# A nanobody against the mRNA interferase RelE/StbE

The target was the mRNA interferase RelE/StbE from Desulfovibrio.

Target sequence: MLKRRVTKDADKAIDKMPDKQFCQIYDAMEALRVNPEPEDSKELISNIRPKRRRKDIGEYRIIYWYDDECLYIDVIGKRNDKEVYKQAKRKGII

Starting nanobody, numbered sequentially rather than by an antibody scheme: QVQLQESGGGLVQPGGSLRLSCAASGTTFSIFDMGWYRQAPGKERELVASIISGRITKYAESVEGRFTISRDNVKNTLYLQMNSLKPEDTAMYYCRDEWDGSWGQGTQVTVSS

Modelled complex:
Amino acid sequence: MLKRRVTKDADKAIDKMPDKQFCQIYDAMEALRVNPEPEDSKELISNIRPKRRRKDIGEYRIIYWYDDECLYIDVIGKRNDKEVYKQAKRKGII
Amino acid sequence: QVQLQESGGGLVQPGGSLRLSCAASGTTFSIFDMGWYRQAPGKERELVASIISGRITKYAESVEGRFTISRDNVKNTLYLQMNSLKPEDTAMYYCRDEWDGSWGQGTQVTVSS
Repeated sequence: MLKRRVTKDADKAIDKMPDKQFCQIYDAMEALRVNPEPEDSKELISNIRPKRRRKDIGEYRIIYWYDDECLYIDVIGKRNDKEVYKQAKRKGII
Repeated sequence: QVQLQESGGGLVQPGGSLRLSCAASGTTFSIFDMGWYRQAPGKERELVASIISGRITKYAESVEGRFTISRDNVKNTLYLQMNSLKPEDTAMYYCRDEWDGSWGQGTQVTVSS
């Protein structure tokens, strides 16, 4: 299983979640540690490396990447809100 | 690489309180999966409290109801509030990053009349 690192921005998003949504996100992060490329995830279109992926869980979107040892959670936000995309651009990951 | 520094230990009378701090540096990531451990002389190091995924807390049975783990992710600092301290709580207290296994240097807590 991969280790896990979470950015401070992603942590803030998790901290605000109601308990039900937090449980769904927690389960998704654990599943990504086992399989970081599930069928319902997609690679983001970007020239930035390492290449990031996205996975949707209910109303939320996780933007992440991984290497041989660790899963890196960069941004979590609502998938219908441009804020996830704005945060990713500000961080230089897309 | 996470660097951890504990503080807040000291000598306190039974029934007293202390608040331990663990400052994390050397990382841009959140202190997301962390634990407090303690080691008394002649004993093995044991888990006292943990915070997992930033929100899930667990406590050793011997401290539940008396100790509270918390964090401030702006200051990147982990805390352990220790109330109703007993002589059995006397130990060196360490914080740990649960993913890379980093330890702090420890802070001594002594509960004695």

All structures here were computer models, and their effects on binding were predicted rather than measured.

## The CDR1 and CDR2 loops

The first design made the substitution S30E in CDR1. The serine had paired backbone to backbone with target V6, rested against K8 and D11, and hydrogen-bonded to D11. On prediction, S30E made binding much weaker, and the starting sequence remained the working design. No reliable pose emerged. A longer, negative side chain probably fitted poorly beside the target's aspartate.

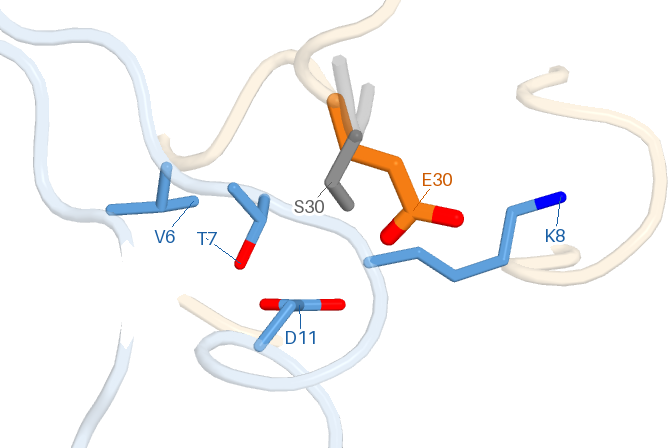
S30E near target V6, T7, K8 and D11, with the old side chain gray, the new one orange and target residues blue. These views use one predicted model apiece and draw its polar contacts as dashes; only those that persist from model to model count as bonds in the text.

R55G and I56F came together in CDR2. R55 had hydrogen-bonded to the backbone of target I14 and M17, packed against I14 and F22, and formed a salt bridge with D19; I56 had lain on target F22 and Y26. The pair was expected to lower affinity sharply and was dropped. The complex could not be modelled with confidence. Losing the arginine's reach and charge was a plausible cause, though the bulkier phenylalanine may have contributed.

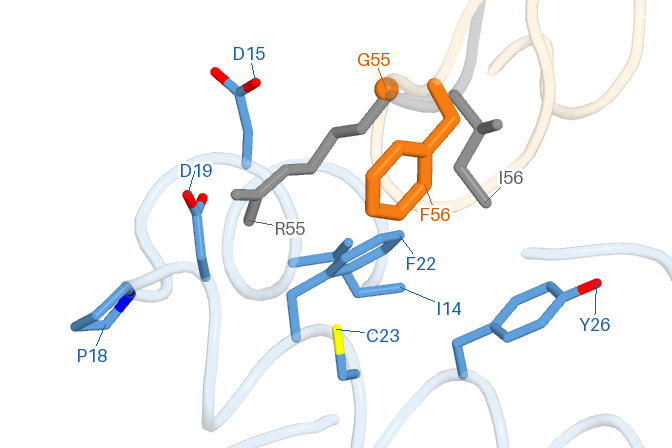
R55G and I56F, overlaid on the earlier pose, near target I14, D19, F22 and Y26.

## The target's N-terminal strand and its surroundings

The next design combined S30R, at the serine beside target V6 and D11, with W99F in CDR3. The tryptophan had covered target K3, R4 and R33 and hydrogen-bonded to the R4 backbone. So edited, the binder was predicted to bind far less strongly, and neither substitution was kept. It had no dependable pose. Arginine may have crowded position 30, but its effect could not be separated from that of W99F.

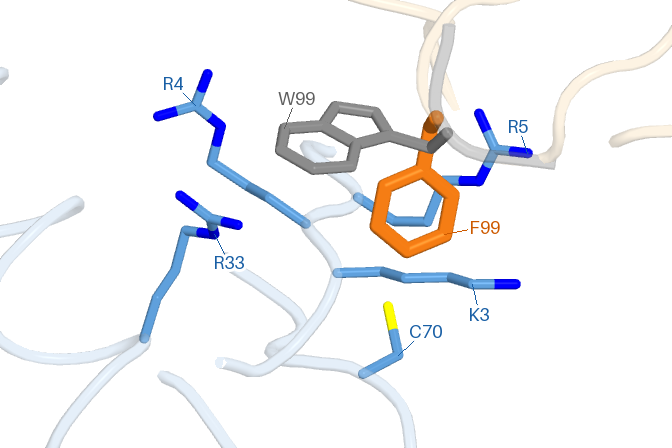
W99F, overlaid on the earlier pose, near target K3, R4, R5 and R33.

D97N replaced a CDR3 aspartate that had formed a salt bridge with target R5. In the calculation it weakened binding, so D97 stayed. The placement of the binder became uncertain. Asparagine has nearly the shape of aspartate without its charge, which suggested that attraction to this basic strand mattered.

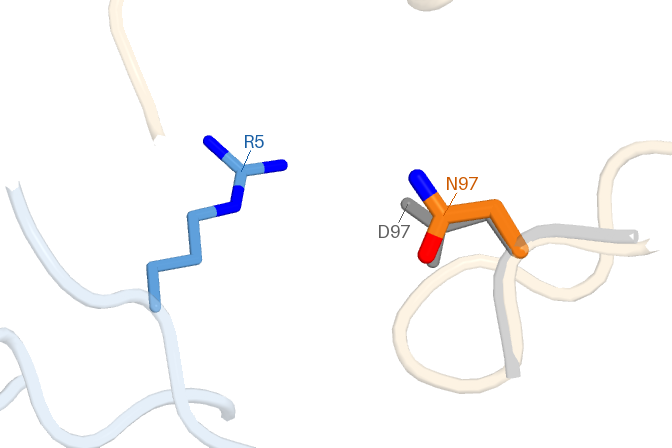
D97N beside target R5.

S30D put a short acid in place of the serine that hydrogen-bonded to target D11. It was expected to lower affinity greatly and was discarded. Again no trustworthy pose resulted. Shortening the acid had not helped, consistent with repulsion from D11 and loss of the serine hydroxyl.

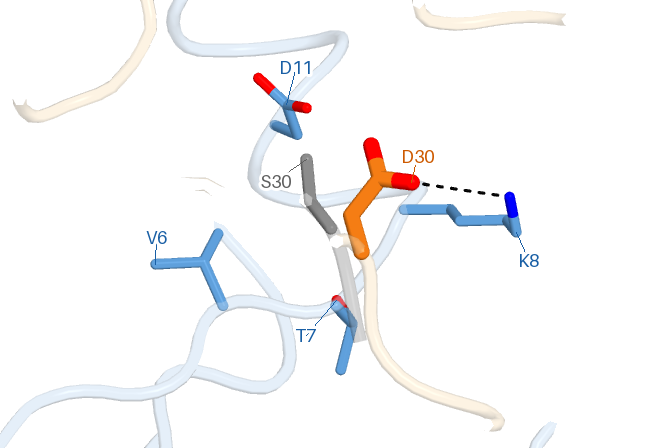
S30D near target V6, K8 and D11.

I52K changed a residue that only grazed target R4, while D97T changed the salt-bridge partner of target R5. With both, the binder was predicted to bind less strongly, and the working design stood. Neither new residue held a steady contact, and binder W99 shifted its packing from target K3, R4 and R33 to R5. Removing an acid and adding a base probably made the binder a poorer match for this positive surface.

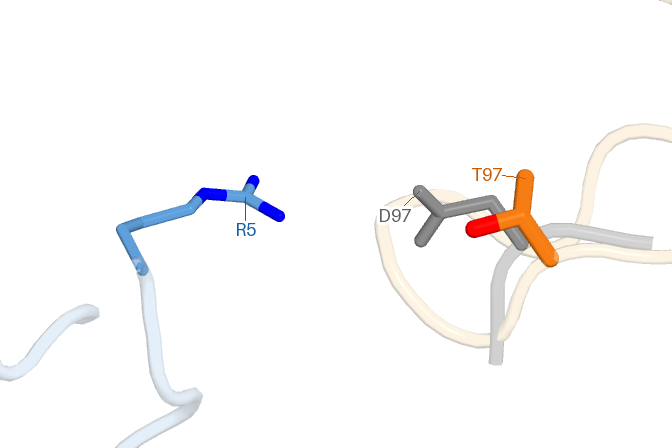
D97T beside target R5.

F29R was paired with D100N. F29 had packed against target R5, V6, T7 and Y72, and D100 had made another salt bridge with R5. The prediction was for much weaker binding, and both were abandoned. No convincing complex was obtained. Lost aromatic packing and a less favorable charge near target R5 could each have been responsible.

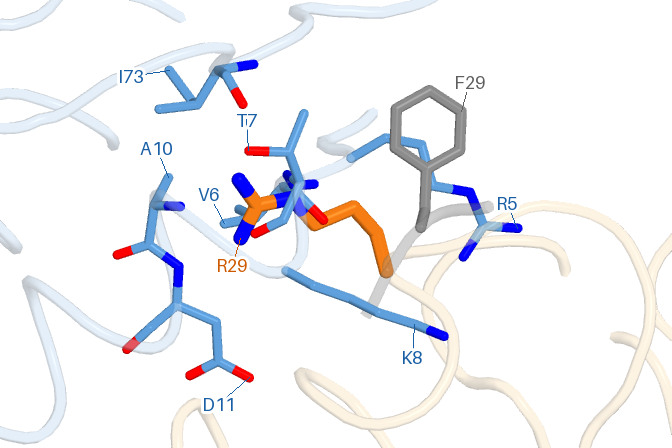
F29R, overlaid on the earlier pose, near target R5, V6 and T7.

W99N exchanged the large ring lying across target K3, R4 and R33 for a small amide. It was expected to raise affinity, and this became the working design. N99 retained the hydrogen bond to the target's R4 backbone and packed against R4 alone. The broader coverage had evidently been dispensable, and a compact polar residue may have settled more easily along the charged strand.

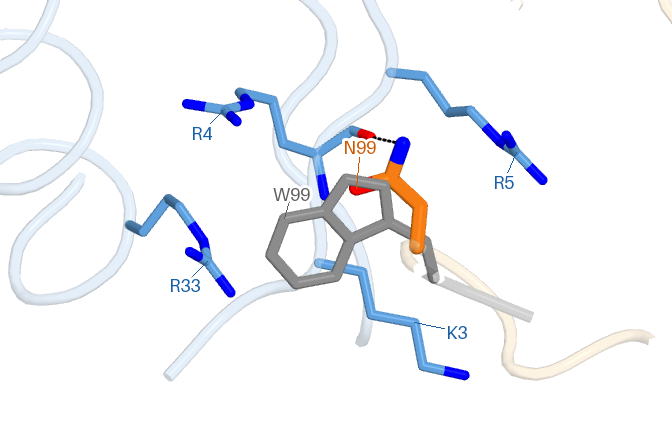
W99N near target K3, R4, R5 and R33.

## Contacts along the target's helices

S30F placed an aromatic ring where serine had met target V6, K8 and D11. This binder was predicted to bind far less strongly and was set aside. Its pose was unresolved. Since phenylalanine is uncharged, the result suggested that size and hydrogen bonding mattered here as well as charge.

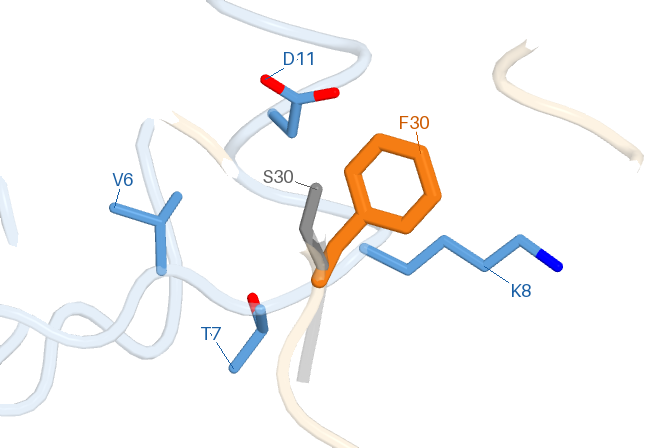
S30F near target V6, K8 and D11.

R55G returned, now with D100H. The arginine had engaged target I14, M17, D19 and F22, and the aspartate had paired with target R5 in the starting model. Together they made computed binding much weaker, and neither was adopted. No pose was credible. Both designs containing G55 had now fared badly, pointing to a need for that side chain, although neither tested its removal alone.

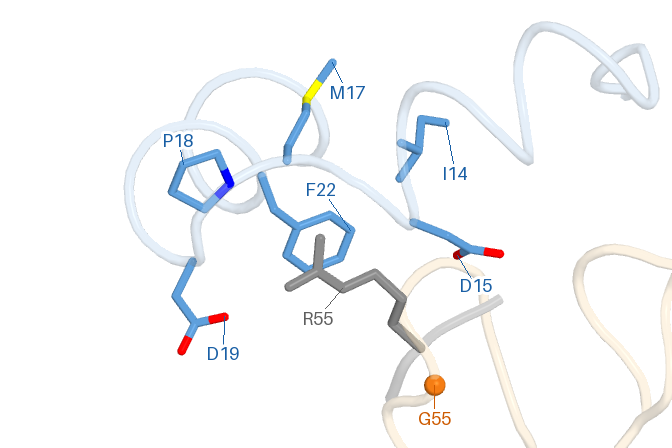
R55G near target I14, M17, D19 and F22.

T28I altered a CDR1 residue that merely brushed target K8. It was expected to leave affinity essentially intact, and the working design kept threonine. Isoleucine touched K8 just as lightly, so the position seemed to lie at the margin of the interface.

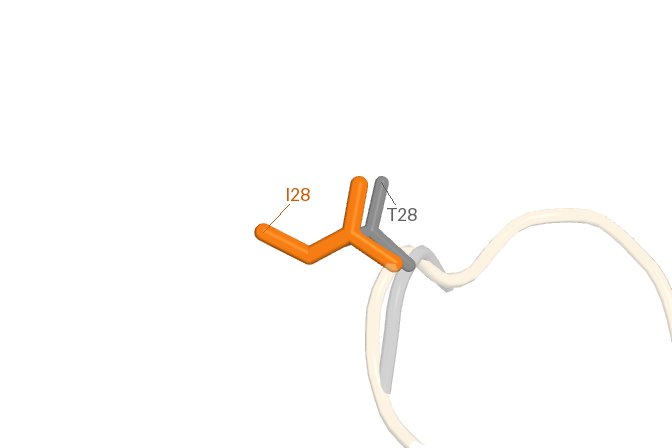
T28I, with no target residue near enough to be drawn.

F29Y added a hydroxyl to the ring on target R5, V6, T7 and Y72, and G54D replaced a glycine that had no lasting contact. With these substitutions the binder was predicted to bind more strongly, and both entered the working design. Y29 preserved the ring's contacts, while D54 lay near the like-charged target D15. Binder S53 left target R4, F22 and Y26 to hydrogen-bond with D11, and binder F32 and I52 gained packing on Y26. This rearrangement may have outweighed the repulsion, but neither substitution could be credited alone.

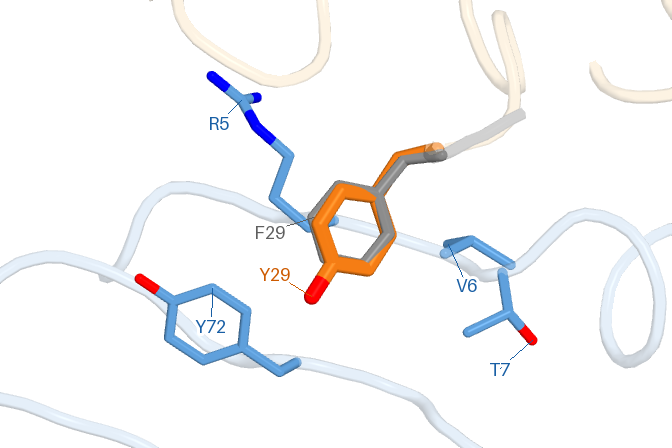
F29Y against target R5, V6, T7 and Y72.

## The surface around target R4 and Y26

N99W restored the original tryptophan. In the working design, asparagine had packed on target R4 and held it through both a backbone-to-backbone hydrogen bond and a second hydrogen bond. On prediction, the reversal made binding much weaker, so N99 was retained. W99 packed on R4 without either bond; binder F32 also lost target Y26, and binder D100 lost target K3. The large ring apparently disturbed both the strand pairing and the contacts around it.

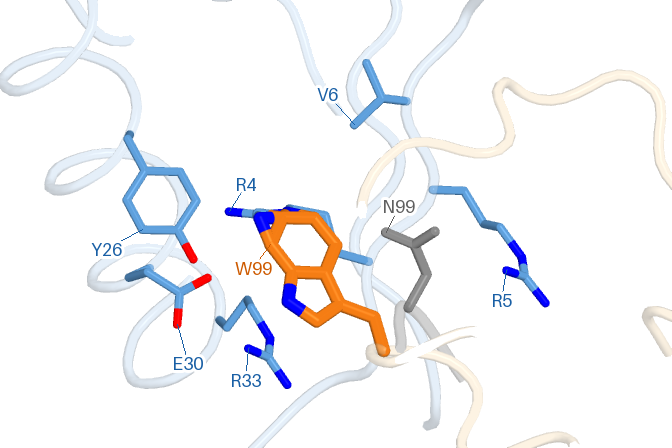
N99W near target R4, R5, Y26 and R33.

D33E and R55K each conserved a charge. D33 had formed a salt bridge with target R4. R55 had bridged to target D19, packed on D15 and F22, and hydrogen-bonded to the backbone of I14, D15 and M17. The pair was expected to raise affinity and was carried into the working design. E33 kept its salt bridge and added packing and a hydrogen bond with target Y26, despite approaching the like-charged target E30. K55 kept the D19 bridge, the M17 bond and the packing on D15 and F22, while binder I52 gained target F22. Glutamate's extra reach offered a likely explanation, though lysine's share was unknown.

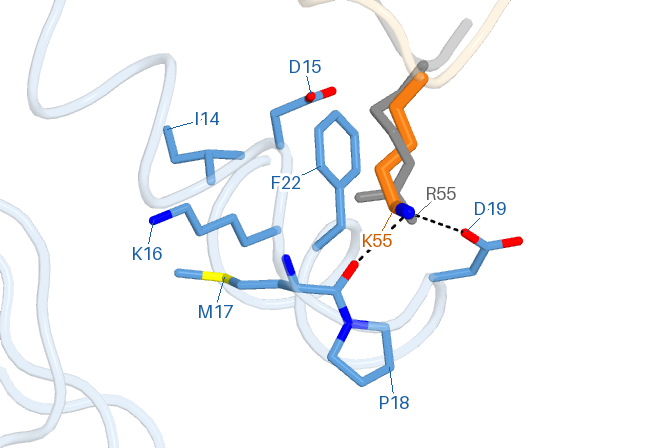
R55K near target I14, D15, M17, D19 and F22.

T28S was combined with F32S. T28 had scarcely met target K8, whereas F32 had nestled among target R4, V6, D11, I14, Y26 and M29. The resulting binder was predicted to bind far less strongly and was not kept. S28 remained peripheral, and S32 touched only V6. New contacts with target I14 and D15 elsewhere did not compensate. Emptying the largely hydrophobic site around F32 was the probable cause.

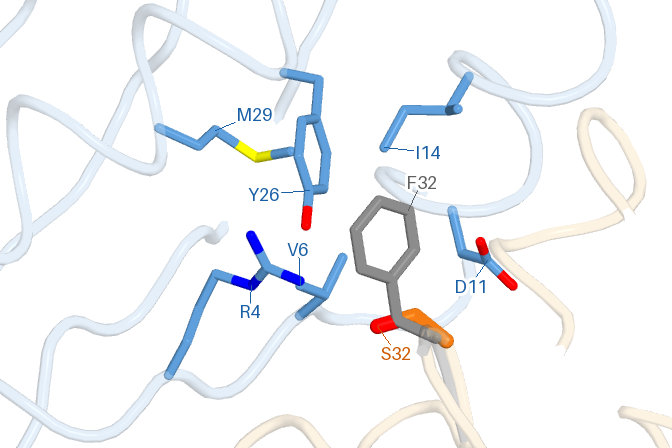
F32S among target R4, V6, D11, I14, Y26 and M29.

## CDR3 and the basic patch

E98R changed a residue in faint contact with target R4 and R33, and N99H changed the asparagine paired with R4. The calculation indicated weaker binding, leaving the working design unchanged. R98 found no steady partner. H99 packed on and hydrogen-bonded to both target arginines, and binder D100 gained a salt bridge with target K3, but the backbone pairing with R4 disappeared, as did the contact of binder F32 with target Y26. Those losses, or the added positive charge, may have outweighed the gains.

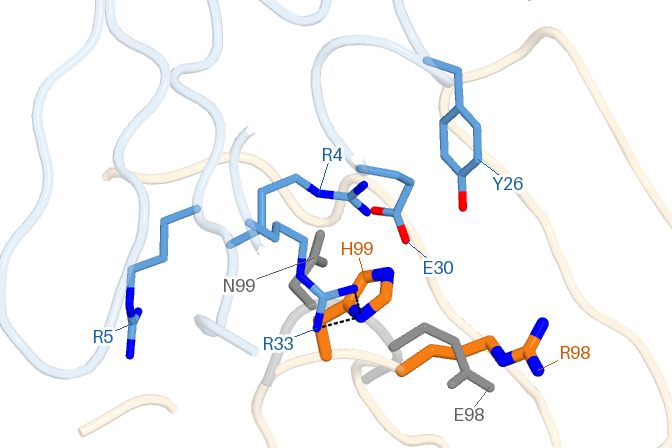
N99H and E98R near target R4, R5, E30 and R33.

E98D shortened that same peripheral glutamate, and D100R reversed the charge of a residue resting on target K3. They were expected to lower affinity and were dropped. D98 made no stable contact, while R100 packed against target R5. Repulsion between the two arginines was the likeliest explanation.

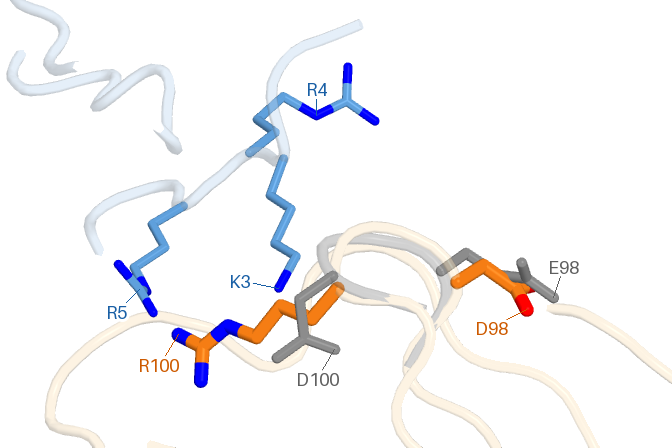
D100R and E98D near target K3, R4 and R5.

## CDR1 and its neighbors

Y29G removed the ring from target R5, V6, T7 and Y72. Alongside it, D54F replaced an aspartate that lay near the charge of target D15 and hydrogen-bonded to it through the backbone. This binder was predicted to bind less strongly, so both old residues stayed. G29 only skimmed target V6 and K8, F54 packed on D15, and binder K55 gained a bond to the D15 backbone. Any relief of repulsion seemed too small to repay the lost aromatic packing.

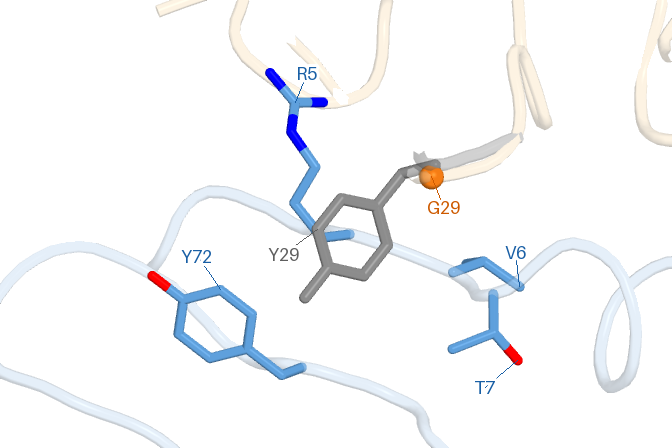
Y29G near target R5, V6, T7 and Y72.

S30Q and D100W enlarged the serine bonded to target V6 and D11 and the aspartate touching target K3. On prediction they made binding weaker, and neither was retained. Q30 kept the backbone pairing with V6 but hydrogen-bonded to K8 instead of D11. W100 spread over target K3, R5 and C70, and binder D97 and R71 gained salt bridges with target R5 and D15, respectively. However, binder F32 and N73 lost contact with target D11, and binder D54 lost its bond to D15. Disruption around D11 may have cost more than the new contacts supplied.

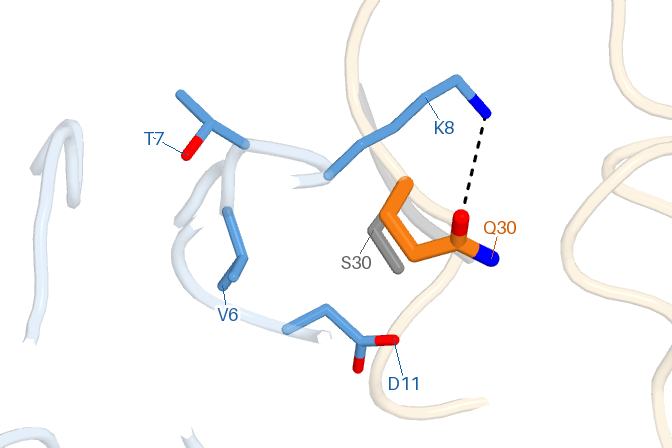
S30Q near target V6, K8 and D11.

## The interface as a whole

The best design carried F29Y, D33E, G54D, R55K and W99N. It was predicted to bind far more strongly than the starting nanobody, with a confidently modelled interface.

Final sequence: QVQLQESGGGLVQPGGSLRLSCAASGTTYSIFEMGWYRQAPGKERELVASIISDKITKYAESVEGRFTISRDNVKNTLYLQMNSLKPEDTAMYYCRDENDGSWGQGTQVTVSS

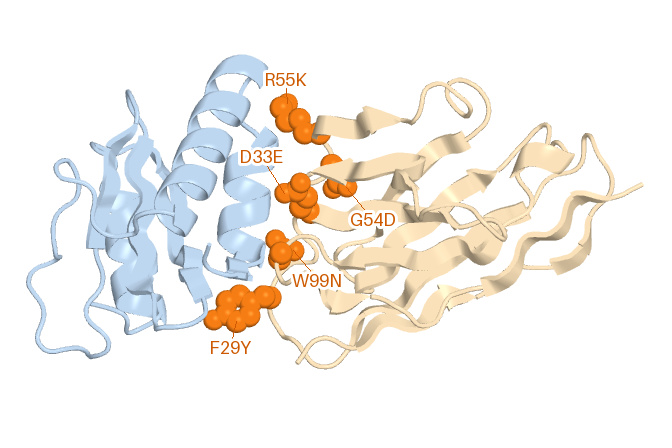
The final complex, with the target pale blue, the binder pale orange and the side chains that differ from the start as orange spheres.

The predictions favored a binder that followed the target's N-terminal strand and packed against the adjoining helices. Along the strand, they favored a small serine at binder position 30, bonding to target V6 and D11, and a compact asparagine at 99, bonding to target R4. Aromatic rings suited position 29, over target R5 to T7 and Y72, and position 32, among target V6, I14, Y26 and M29.

At position 33, the favored design had an acid long enough to reach both target R4 and Y26. At 55 it had a long basic side chain for target D19 and F22, with isoleucines at 52 and 56 also covering F22. Several of these preferences rested on paired substitutions and were correspondingly less certain.

The predictions argued against enlarging or charging position 30, stripping the side chains from 29, 32 or 55, and returning tryptophan to 99. They also disfavored designs that removed acids from CDR3 or added bases there, opposite target K3, R4 and R5.